Designing a minibinder against an M20/M25/M40 family metallo-hydrolase

The surface this binder covers consists of an exposed beta strand and a neighbouring helical face, largely hydrophobic with charged residues at its rim. It belongs to an M20/M25/M40 family metallo-hydrolase from Pseudomonadota. All structures and binding effects described here are computed, not measured.

Target: MDAIDAIEESTLQERLKTWRRHLHQHPETGFEEVNTSDYVARILTTLGLDVHRGIGGTGLVANLKAGTGTRAIGIRADMDALNIAEHAPGREHASRTPGKMHACGHDGHMSMVLGAAQLLAERKDFDGTVRFIF

Starting design: QDLFFFFISEEKDDNGDRKYDIKLYDDNGDLVAELIHHPDDDDDDDEFVVIVIKIVELLLKYLNSDFQ

Here is the predicted structure of the unmutated complex.
Amino acid sequence: MDAIDAIEESTLQERLKTWRRHLHQHPETGFEEVNTSDYVARILTTLGLDVHRGIGGTGLVANLKAGTGTRAIGIRADMDALNIAEHAPGREHASRTPGKMHACGHDGHMSMVLGAAQLLAERKDFDGTVRFIF
Amino acid sequence: QDLFFFFISEEKDDNGDRKYDIKLYDDNGDLVAELIHHPDDDDDDDEFVVIVIKIVELLLKYLNSDFQ
Repeated sequence: MDAIDAIEESTLQERLKTWRRHLHQHPETGFEEVNTSDYVARILTTLGLDVHRGIGGTGLVANLKAGTGTRAIGIRADMDALNIAEHAPGREHASRTPGKMHACGHDGHMSMVLGAAQLLAERKDFDGTVRFIF
Repeated sequence: QDLFFFFISEEKDDNGDRKYDIKLYDDNGDLVAELIHHPDDDDDDDEFVVIVIKIVELLLKYLNSDFQ
């Protein structure tokens, strides 16, 4: 039991790092987050969530339902980056999009929400609906 | 019907150090829980798992009525 839990935490840590670094490398500004939205949607679809795209342009909502309860709870992360040039020589995951950077930490917020989605999809030990909003 | 909403923000504390502030609101807009996490600043990826686990635990507590 404890060894399995430790392995699951290590795997999640690797996924969170991979997701965050990809998002940091490929920032997109508001209403132009087409690739960010696609990346997030593909992850959520792979996790088995009910994904609805095209919300307010590039936004999306993914639903995870367990049991028969009608209670719902939402968790939100913004997808937009800023028009700021990243100056980070030697940083492997630095922005590869000239003049754009996730300077407000939204790449980290998206990764945390995706991580919550993974844990909840694996456990499903609740009665109601969780809505993951991007 | 009760709807709860998590909001995650990254802010600076009074000393200028980074913190993650996770707030849970009810459907009246009232703050019902708050989690503050101060990451170590030498590696911004290492704390994500801890934060995610705390978010899930709080979410399960408020979604599952047996924890009231």

The 68-residue binder lays its first strand alongside the target's strand and its helix across the helical face. Below, binder residues are called by position, while names such as I73 always belong to the target. Each mutant is made from, and compared with, the working design, meaning the best so far.

What does L to P at position 59, in the binder's helix, do?

Prediction: Computed binding goes down sharply. The leucine rests against I73, whereas the proline mutant cannot be placed reliably on the target. Proline lacks a backbone NH and probably disrupts the helix.

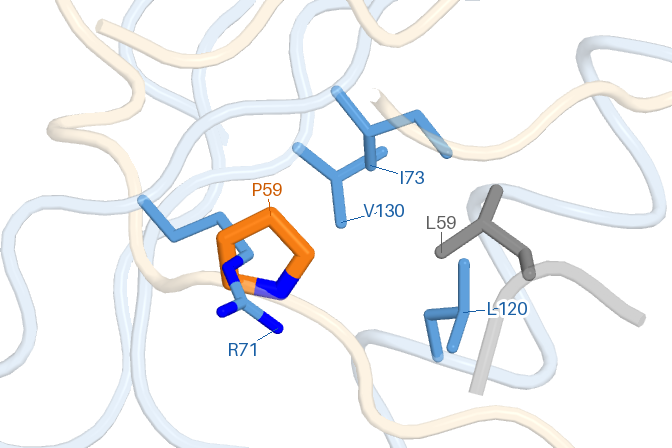
L to P at position 59 near target R71, I73, L120 and V130, overlaid on the earlier pose, with the old side chain gray, the new one orange and target residues blue. In every panel, a dashed line is a polar contact in that particular model; the discussion ignores those that don't recur across predictions.

What about I to L at position 8, F to M at 48 and L to T at 59?

Prediction: Computed binding hardly moves, and the working design stays. Strand position 8 loosens from H109. In the helix, methionine 48 keeps L16, R20 and M112 but loses G108 and S111, while threonine 59 trades I73 for L120 and V130. Gains and losses may cancel.

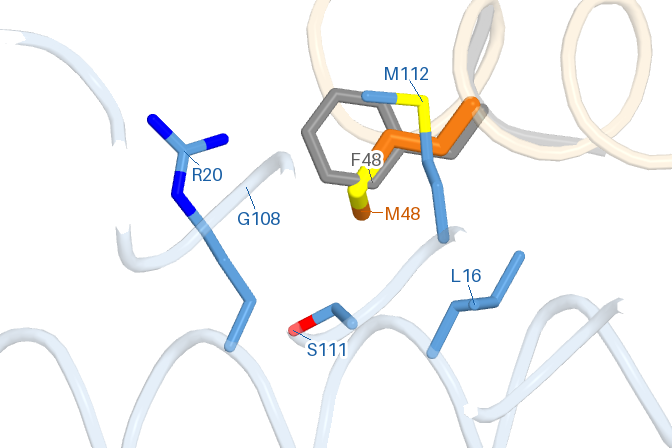
F to M at position 48, with target L16, R20, G108, S111 and M112.

How do D to M at position 2, F to L at 6 and L to N at 60 fare?

Prediction: The trio is predicted to stabilize the complex and is carried forward. Methionine 2 meets R71 and forms a backbone hydrogen bond with A72, extending the strand pairing. Leucine 6 releases I73 but keeps G74 and I75. Asparagine 60 exchanges helix packing against L120, D125 and F126 for a hydrogen bond to D125. No single substitution can be credited.

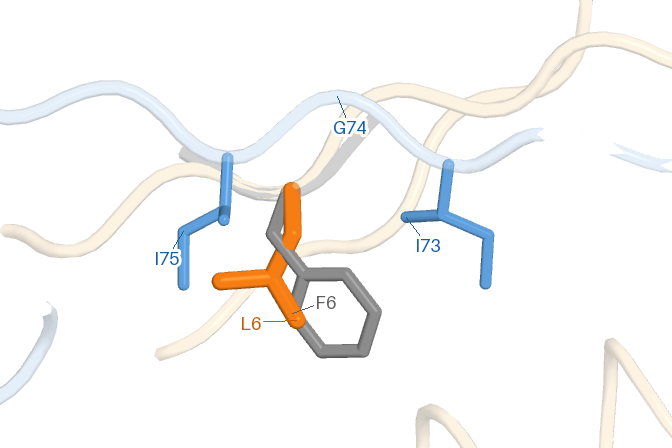
F to L at position 6, with target I73, G74 and I75.

What follows from F to I at position 4, L to T at 6 and I to Y at 8, all in the first strand?

Prediction: Computed binding goes down, so the mutant is dropped. Position 4 loses its backbone bonds to A72 and G74, touching G74 and I133 instead. Position 6 loses G74 and I75, and position 8 loses M112. The strand appears to slip out of its pairing.

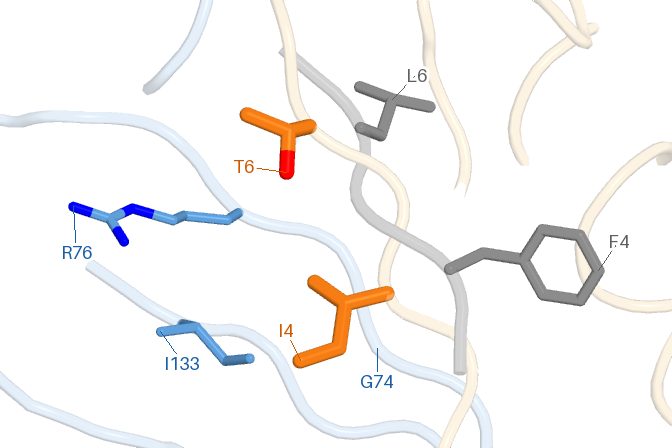
F to I at position 4 and L to T at 6 near target G74, R76 and I133, with the old binder overlaid on the new pose.

What happens with D to K at position 45, N to R at 60 and D to W at 66?

Prediction: Computed binding stays level, and nothing is kept. Loop position 45 gives up salt bridges to R20 and R21 and touches Q13. Arginine 60 reaches L120 and bonds to the backbone of R123, though near its like charge. Tryptophan 66 leans on R71. The salt bridges seem replaceable.

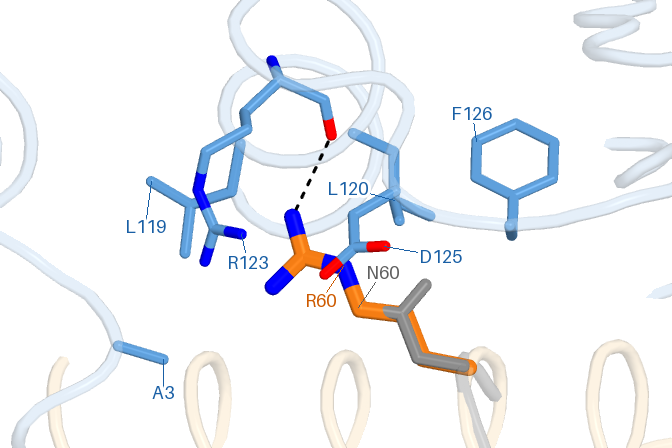
N to R at position 60, with target L119, L120, R123, D125 and F126.

What of F to V at position 5, L to R at 6 and L to M at 63?

Prediction: This set is predicted to destabilize the complex and is discarded. Position 5 takes over G74 and I75 from position 6, suggesting a shift in strand register that leaves arginine 6 beside the positive R76. In the helix, methionine 63 swaps A72 for G128 and T129.

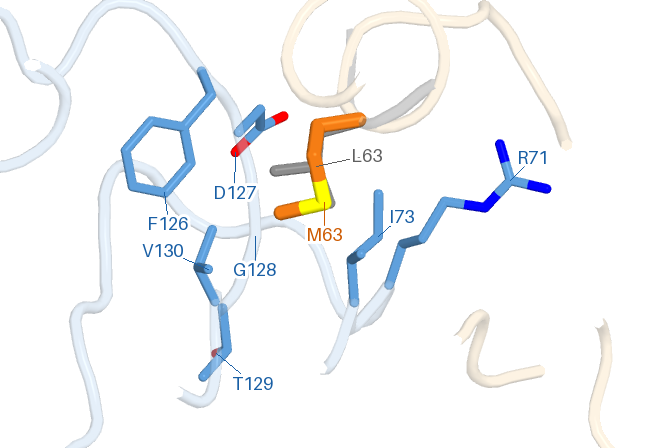
L to M at position 63, with target R71, I73, F126, G128 and T129.

How does the binder take F to N at position 4, I to R at 51 and N to Y at 60?

Prediction: Computed binding falls steeply, and the mutant is set aside. Position 4 keeps its strand contacts and helix position 51 still touches M112, while position 60 loses its hydrogen bond to D125. These contacts explain little, though a charge against hydrophobic M112 could be costly.

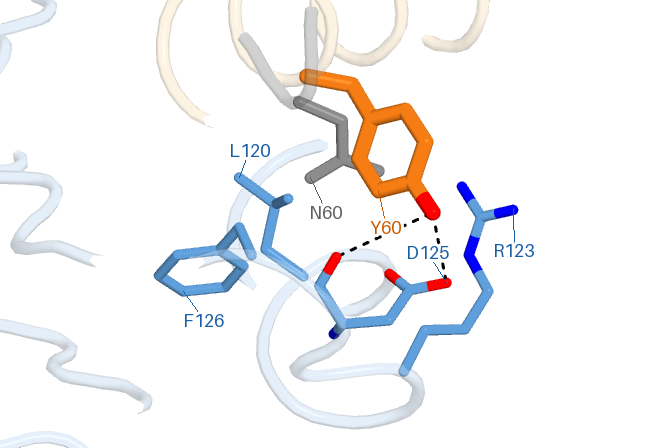
N to Y at position 60, with target L120, R123, D125 and F126.

What comes of I to T at position 51, I to M at 55 and E to D at 57, all in the helix?

Prediction: Computed binding goes down, leaving the working design in place. Threonine 51 stays against M112, methionine 55 joins it there, and position 57 has no lasting target contact. The smaller, more polar threonine may cover M112 less well.

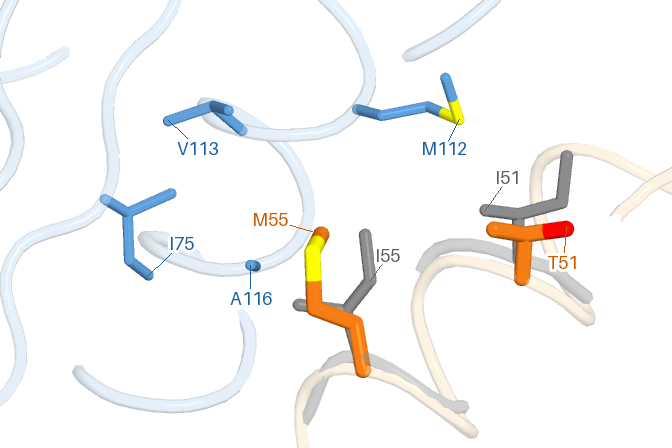
I to T at position 51 and I to M at 55, with target I75, M112, V113 and A116.

What about D to R at position 45, Y to F at 62 and D to P at 66?

Prediction: No real change is computed, and none is adopted. Arginine 45 leaves R20 and R21 for E9. Phenylalanine 62 keeps the backbone bond to R71, which needs no hydroxyl, and adds I73. Loop position 66 loses only a faint touch on R71.

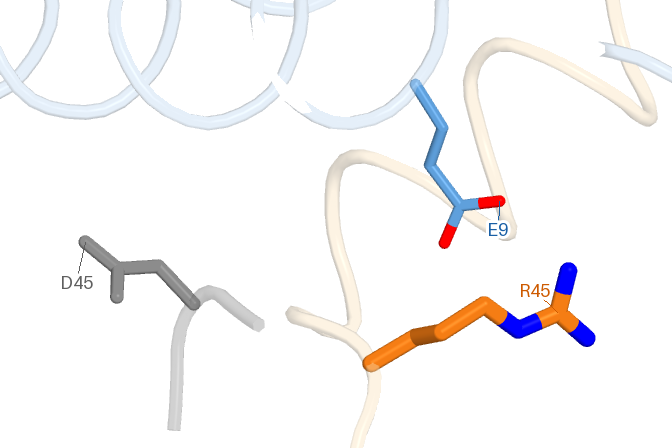
D to R at position 45 near target E9, with the old binder overlaid on the new pose.

What does P to I at position 39, in the third strand, do?

Prediction: It is predicted to stabilize the complex and joins the working design. Neither residue holds a target contact, but nearby position 43 gains a salt bridge to R91 and a hydrogen bond to H93. Removing proline may let the strand and following loop settle differently.

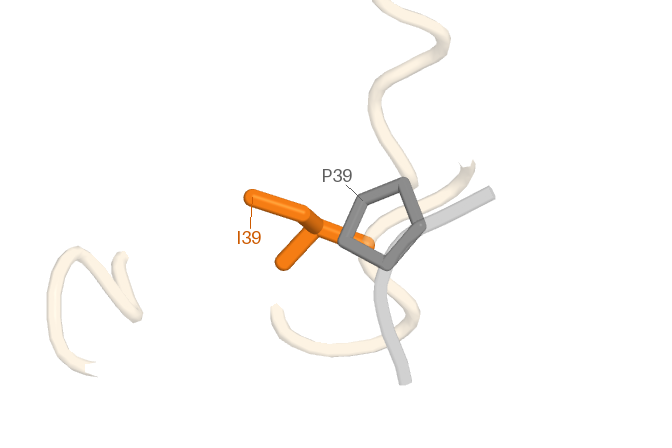
P to I at position 39, with no target residue close enough to draw.

How do Q to W at position 1, L to M at 6 and L to V at 59 fare?

Prediction: Computed binding holds steady, so the working design stands. Position 1 still touches T70. Methionine 6 preserves backbone bonds to G74 and R76 and adds I73, while valine 59 keeps I73 and adds L120. These hydrophobic exchanges appear tolerated.

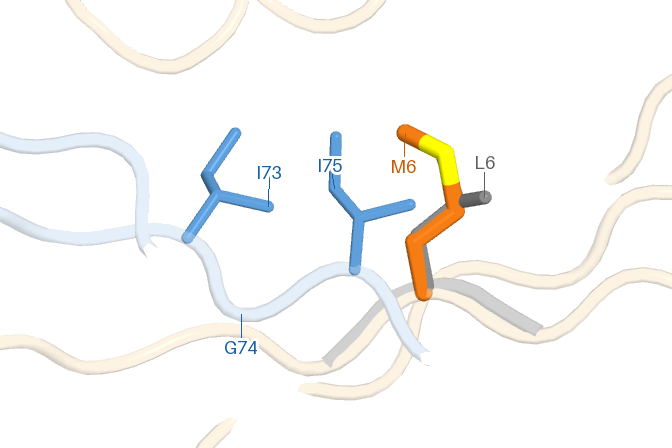
L to M at position 6, with target I73, G74 and I75.

What follows from I to H at position 53, L to Y at 59 and L to S at 63, along the helix?

Prediction: The mutant is predicted to destabilize the complex and is dropped. Position 53 moves from I4 to L119, and tyrosine 59 spreads onto L120, F126 and V130. Serine 63 largely vacates the leucine's site among R71, A72, I73 and F126, a plausible cost.

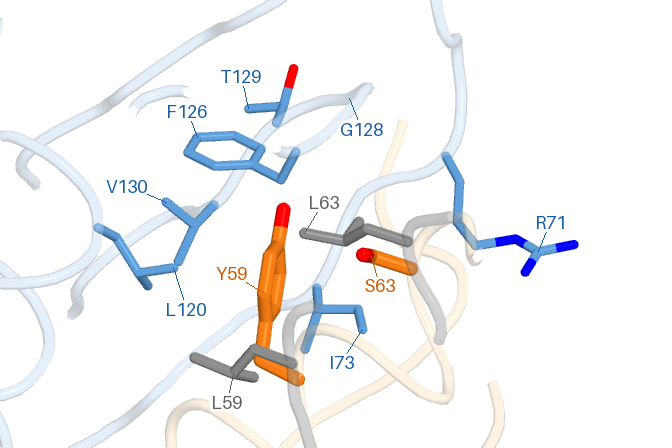
L to Y at position 59 and L to S at 63, with target R71, I73, L120, F126 and V130.

What does V to A at position 49, early in the helix, do?

Prediction: Computed binding is essentially unchanged, and valine stays. Alanine loses E9 and L16, retains L12 and Q13, and adds a backbone hydrogen bond to Q13. Hydrophobic bulk seems unnecessary here.

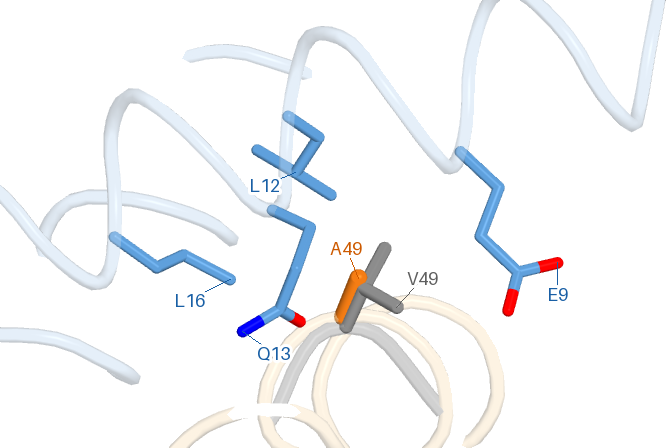
V to A at position 49, with target E9, L12, Q13 and L16.

What happens with M to I at position 2, L to N at 3 and R to P at 18?

Prediction: The complex is predicted to be about as stable, and the mutant is not kept. Position 3 inherits the R71 contact and A72 backbone bond from position 2, which moves to I73, G74 and R131. Second-strand position 18 sheds a like-charge encounter with R20, while position 43 loses its bonds to R91 and H93.

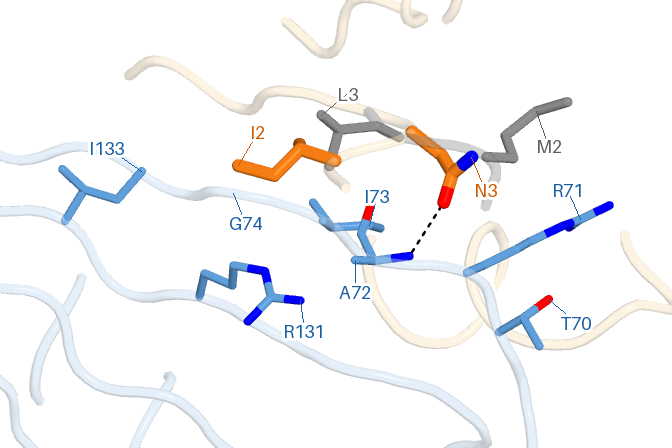
M to I at position 2 and L to N at 3 near target R71, A72, I73, G74 and R131, with the old binder overlaid on the new pose.

What of Q to I at position 1, F to A at 48 and N to H at 60?

Prediction: Computed binding goes down, and the set is discarded. Positions 1 and 60 keep T70 and D125, respectively. Alanine 48 only grazes the hollow that phenylalanine fills among L16, R20, G108 and M112, making lost packing the likeliest cause.

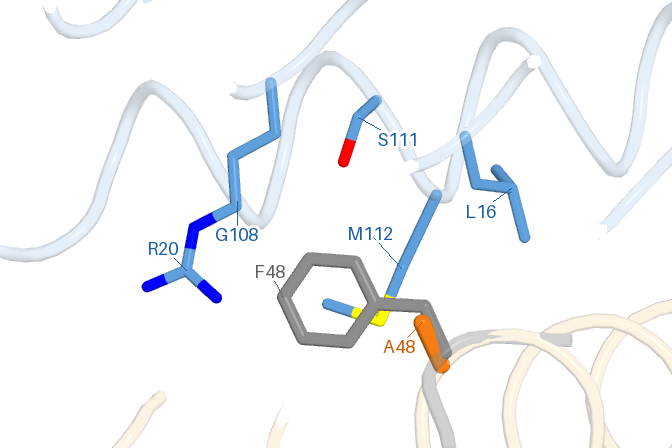
F to A at position 48, with target L16, R20, G108, S111 and M112.

What comes of E to S at position 10, V to S at 49 and V to A at 56?

Prediction: Computed binding goes up, and all three enter the working design. Serine 10 keeps the first strand's hydrogen bond to H109 and nestles against it. Serine 49 gives up L16 but hydrogen-bonds to E9 and Q13. Helix position 56 trades A116 and L120 for M1, keeping L119. Smaller side chains may allow a closer fit, though their shares are unresolved.

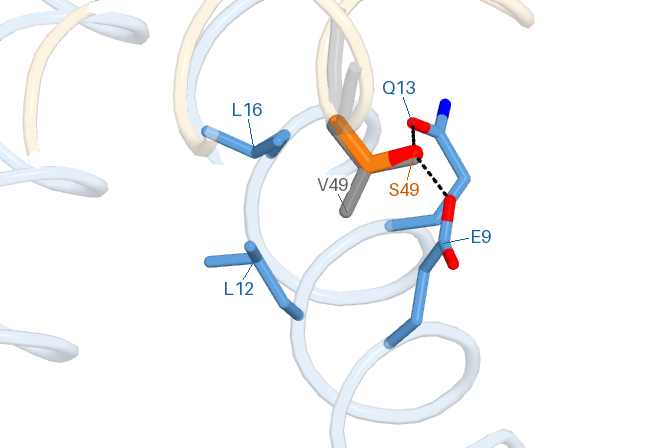
V to S at position 49, with target E9, L12, Q13 and L16.

How do Q to Y at position 1, L to F at 6 and Y to F at 62 fare?

Prediction: They are predicted to destabilize the complex greatly and are dropped. Position 1 loses its hydrogen bond to the T70 backbone, and position 2 its bond to A72. Phenylalanine 6 adds I73, and position 62 keeps R71. The strand's tip may fray, but the contacts hardly explain so large a fall.

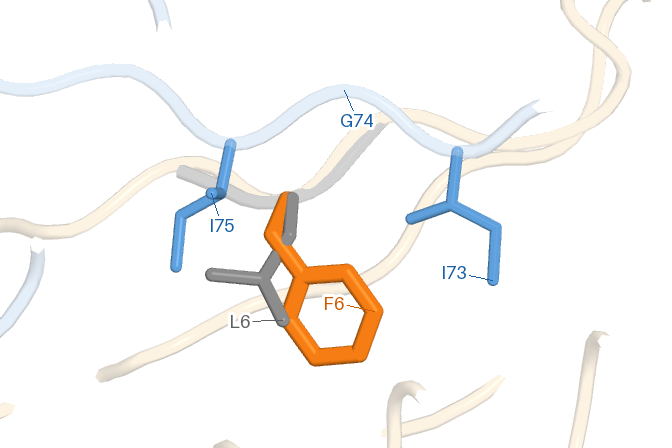
L to F at position 6, with target I73, G74 and I75.

What about F to L at position 4, D to E at 43 and V to I at 52?

Prediction: Computed binding goes far down, so nothing is kept. Leucine 4 retains its strand contacts. The longer glutamate 43 keeps R91 but loses its bonds to R20 and H93. Isoleucine 52 swaps L12 for A116, and its extra carbon may crowd the helix against G115.

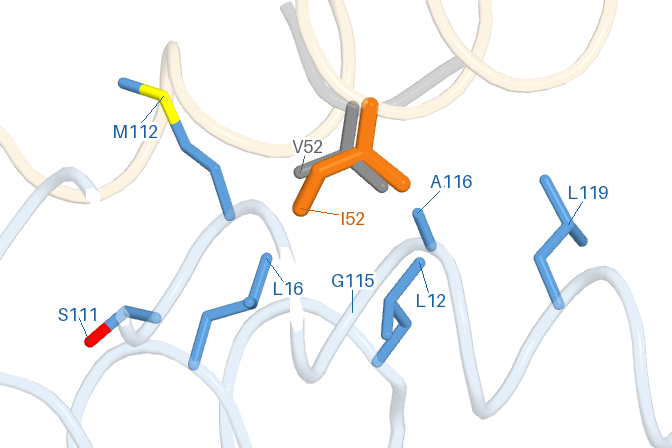
V to I at position 52, with target L12, L16, M112, G115 and A116.

What happens with R to Q at position 18, I to K at 51 and A to M at 56?

Prediction: A large drop in binding is computed, and the mutant is set aside. No reliable bound arrangement emerges. Previously, position 18 bonds to the backbone of A103 and C104, position 51 covers M112, and position 56 touches M1 and L119. Buried charge or added bulk could be responsible.

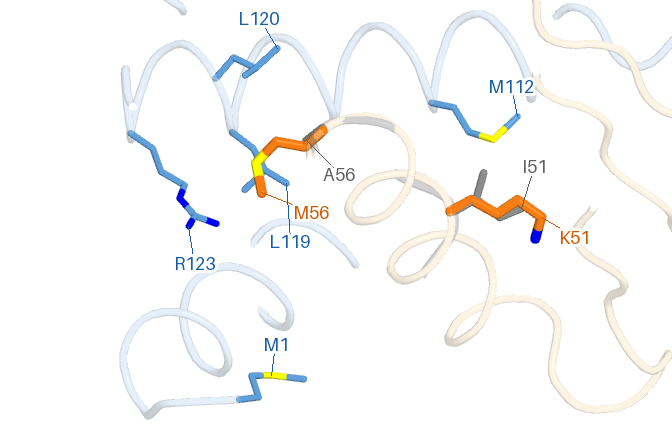
I to K at position 51 and A to M at 56, with target M1, M112, L119, L120 and R123.

The best design overall carries M at position 2, L at 6, S at 10, I at 39, S at 49, A at 56 and N at 60. It has a confidently modelled interface and is predicted to bind far better than the start.

Final design: QMLFFLFISSEKDDNGDRKYDIKLYDDNGDLVAELIHHIDDDDDDDEFSVIVIKIAELLNKYLNSDFQ

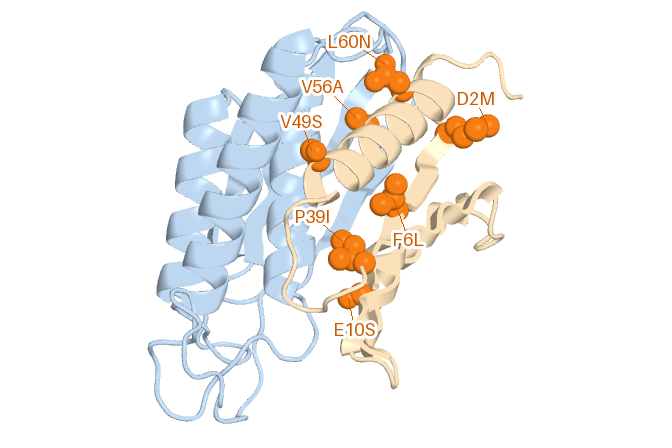
The whole final complex, with the target pale blue, the binder pale orange and side chains that differ from the start as orange spheres.

What does this target want from a binder? The predictions favor a strand whose positions 2, 4 and 6 pair with A72, G74 and R76, with phenylalanine at 4 and leucine or methionine at 6. In the helix, they favor a large hydrophobic residue at 48, isoleucine at 51 and valine at 52 around L16 and M112, a small residue at 56, and leucine at 63 against I73 and F126. At the rim, they favor serines at 10 and 49 and aspartate at 43, apparently helped by replacing proline at 39.

Because most substitutions come in groups, the cautions are largely inferences. The predictions argue against proline at helix position 59, charged or polar residues at 51, arginine at 6 beside R76, and shrinking the side chains at 48 or 63.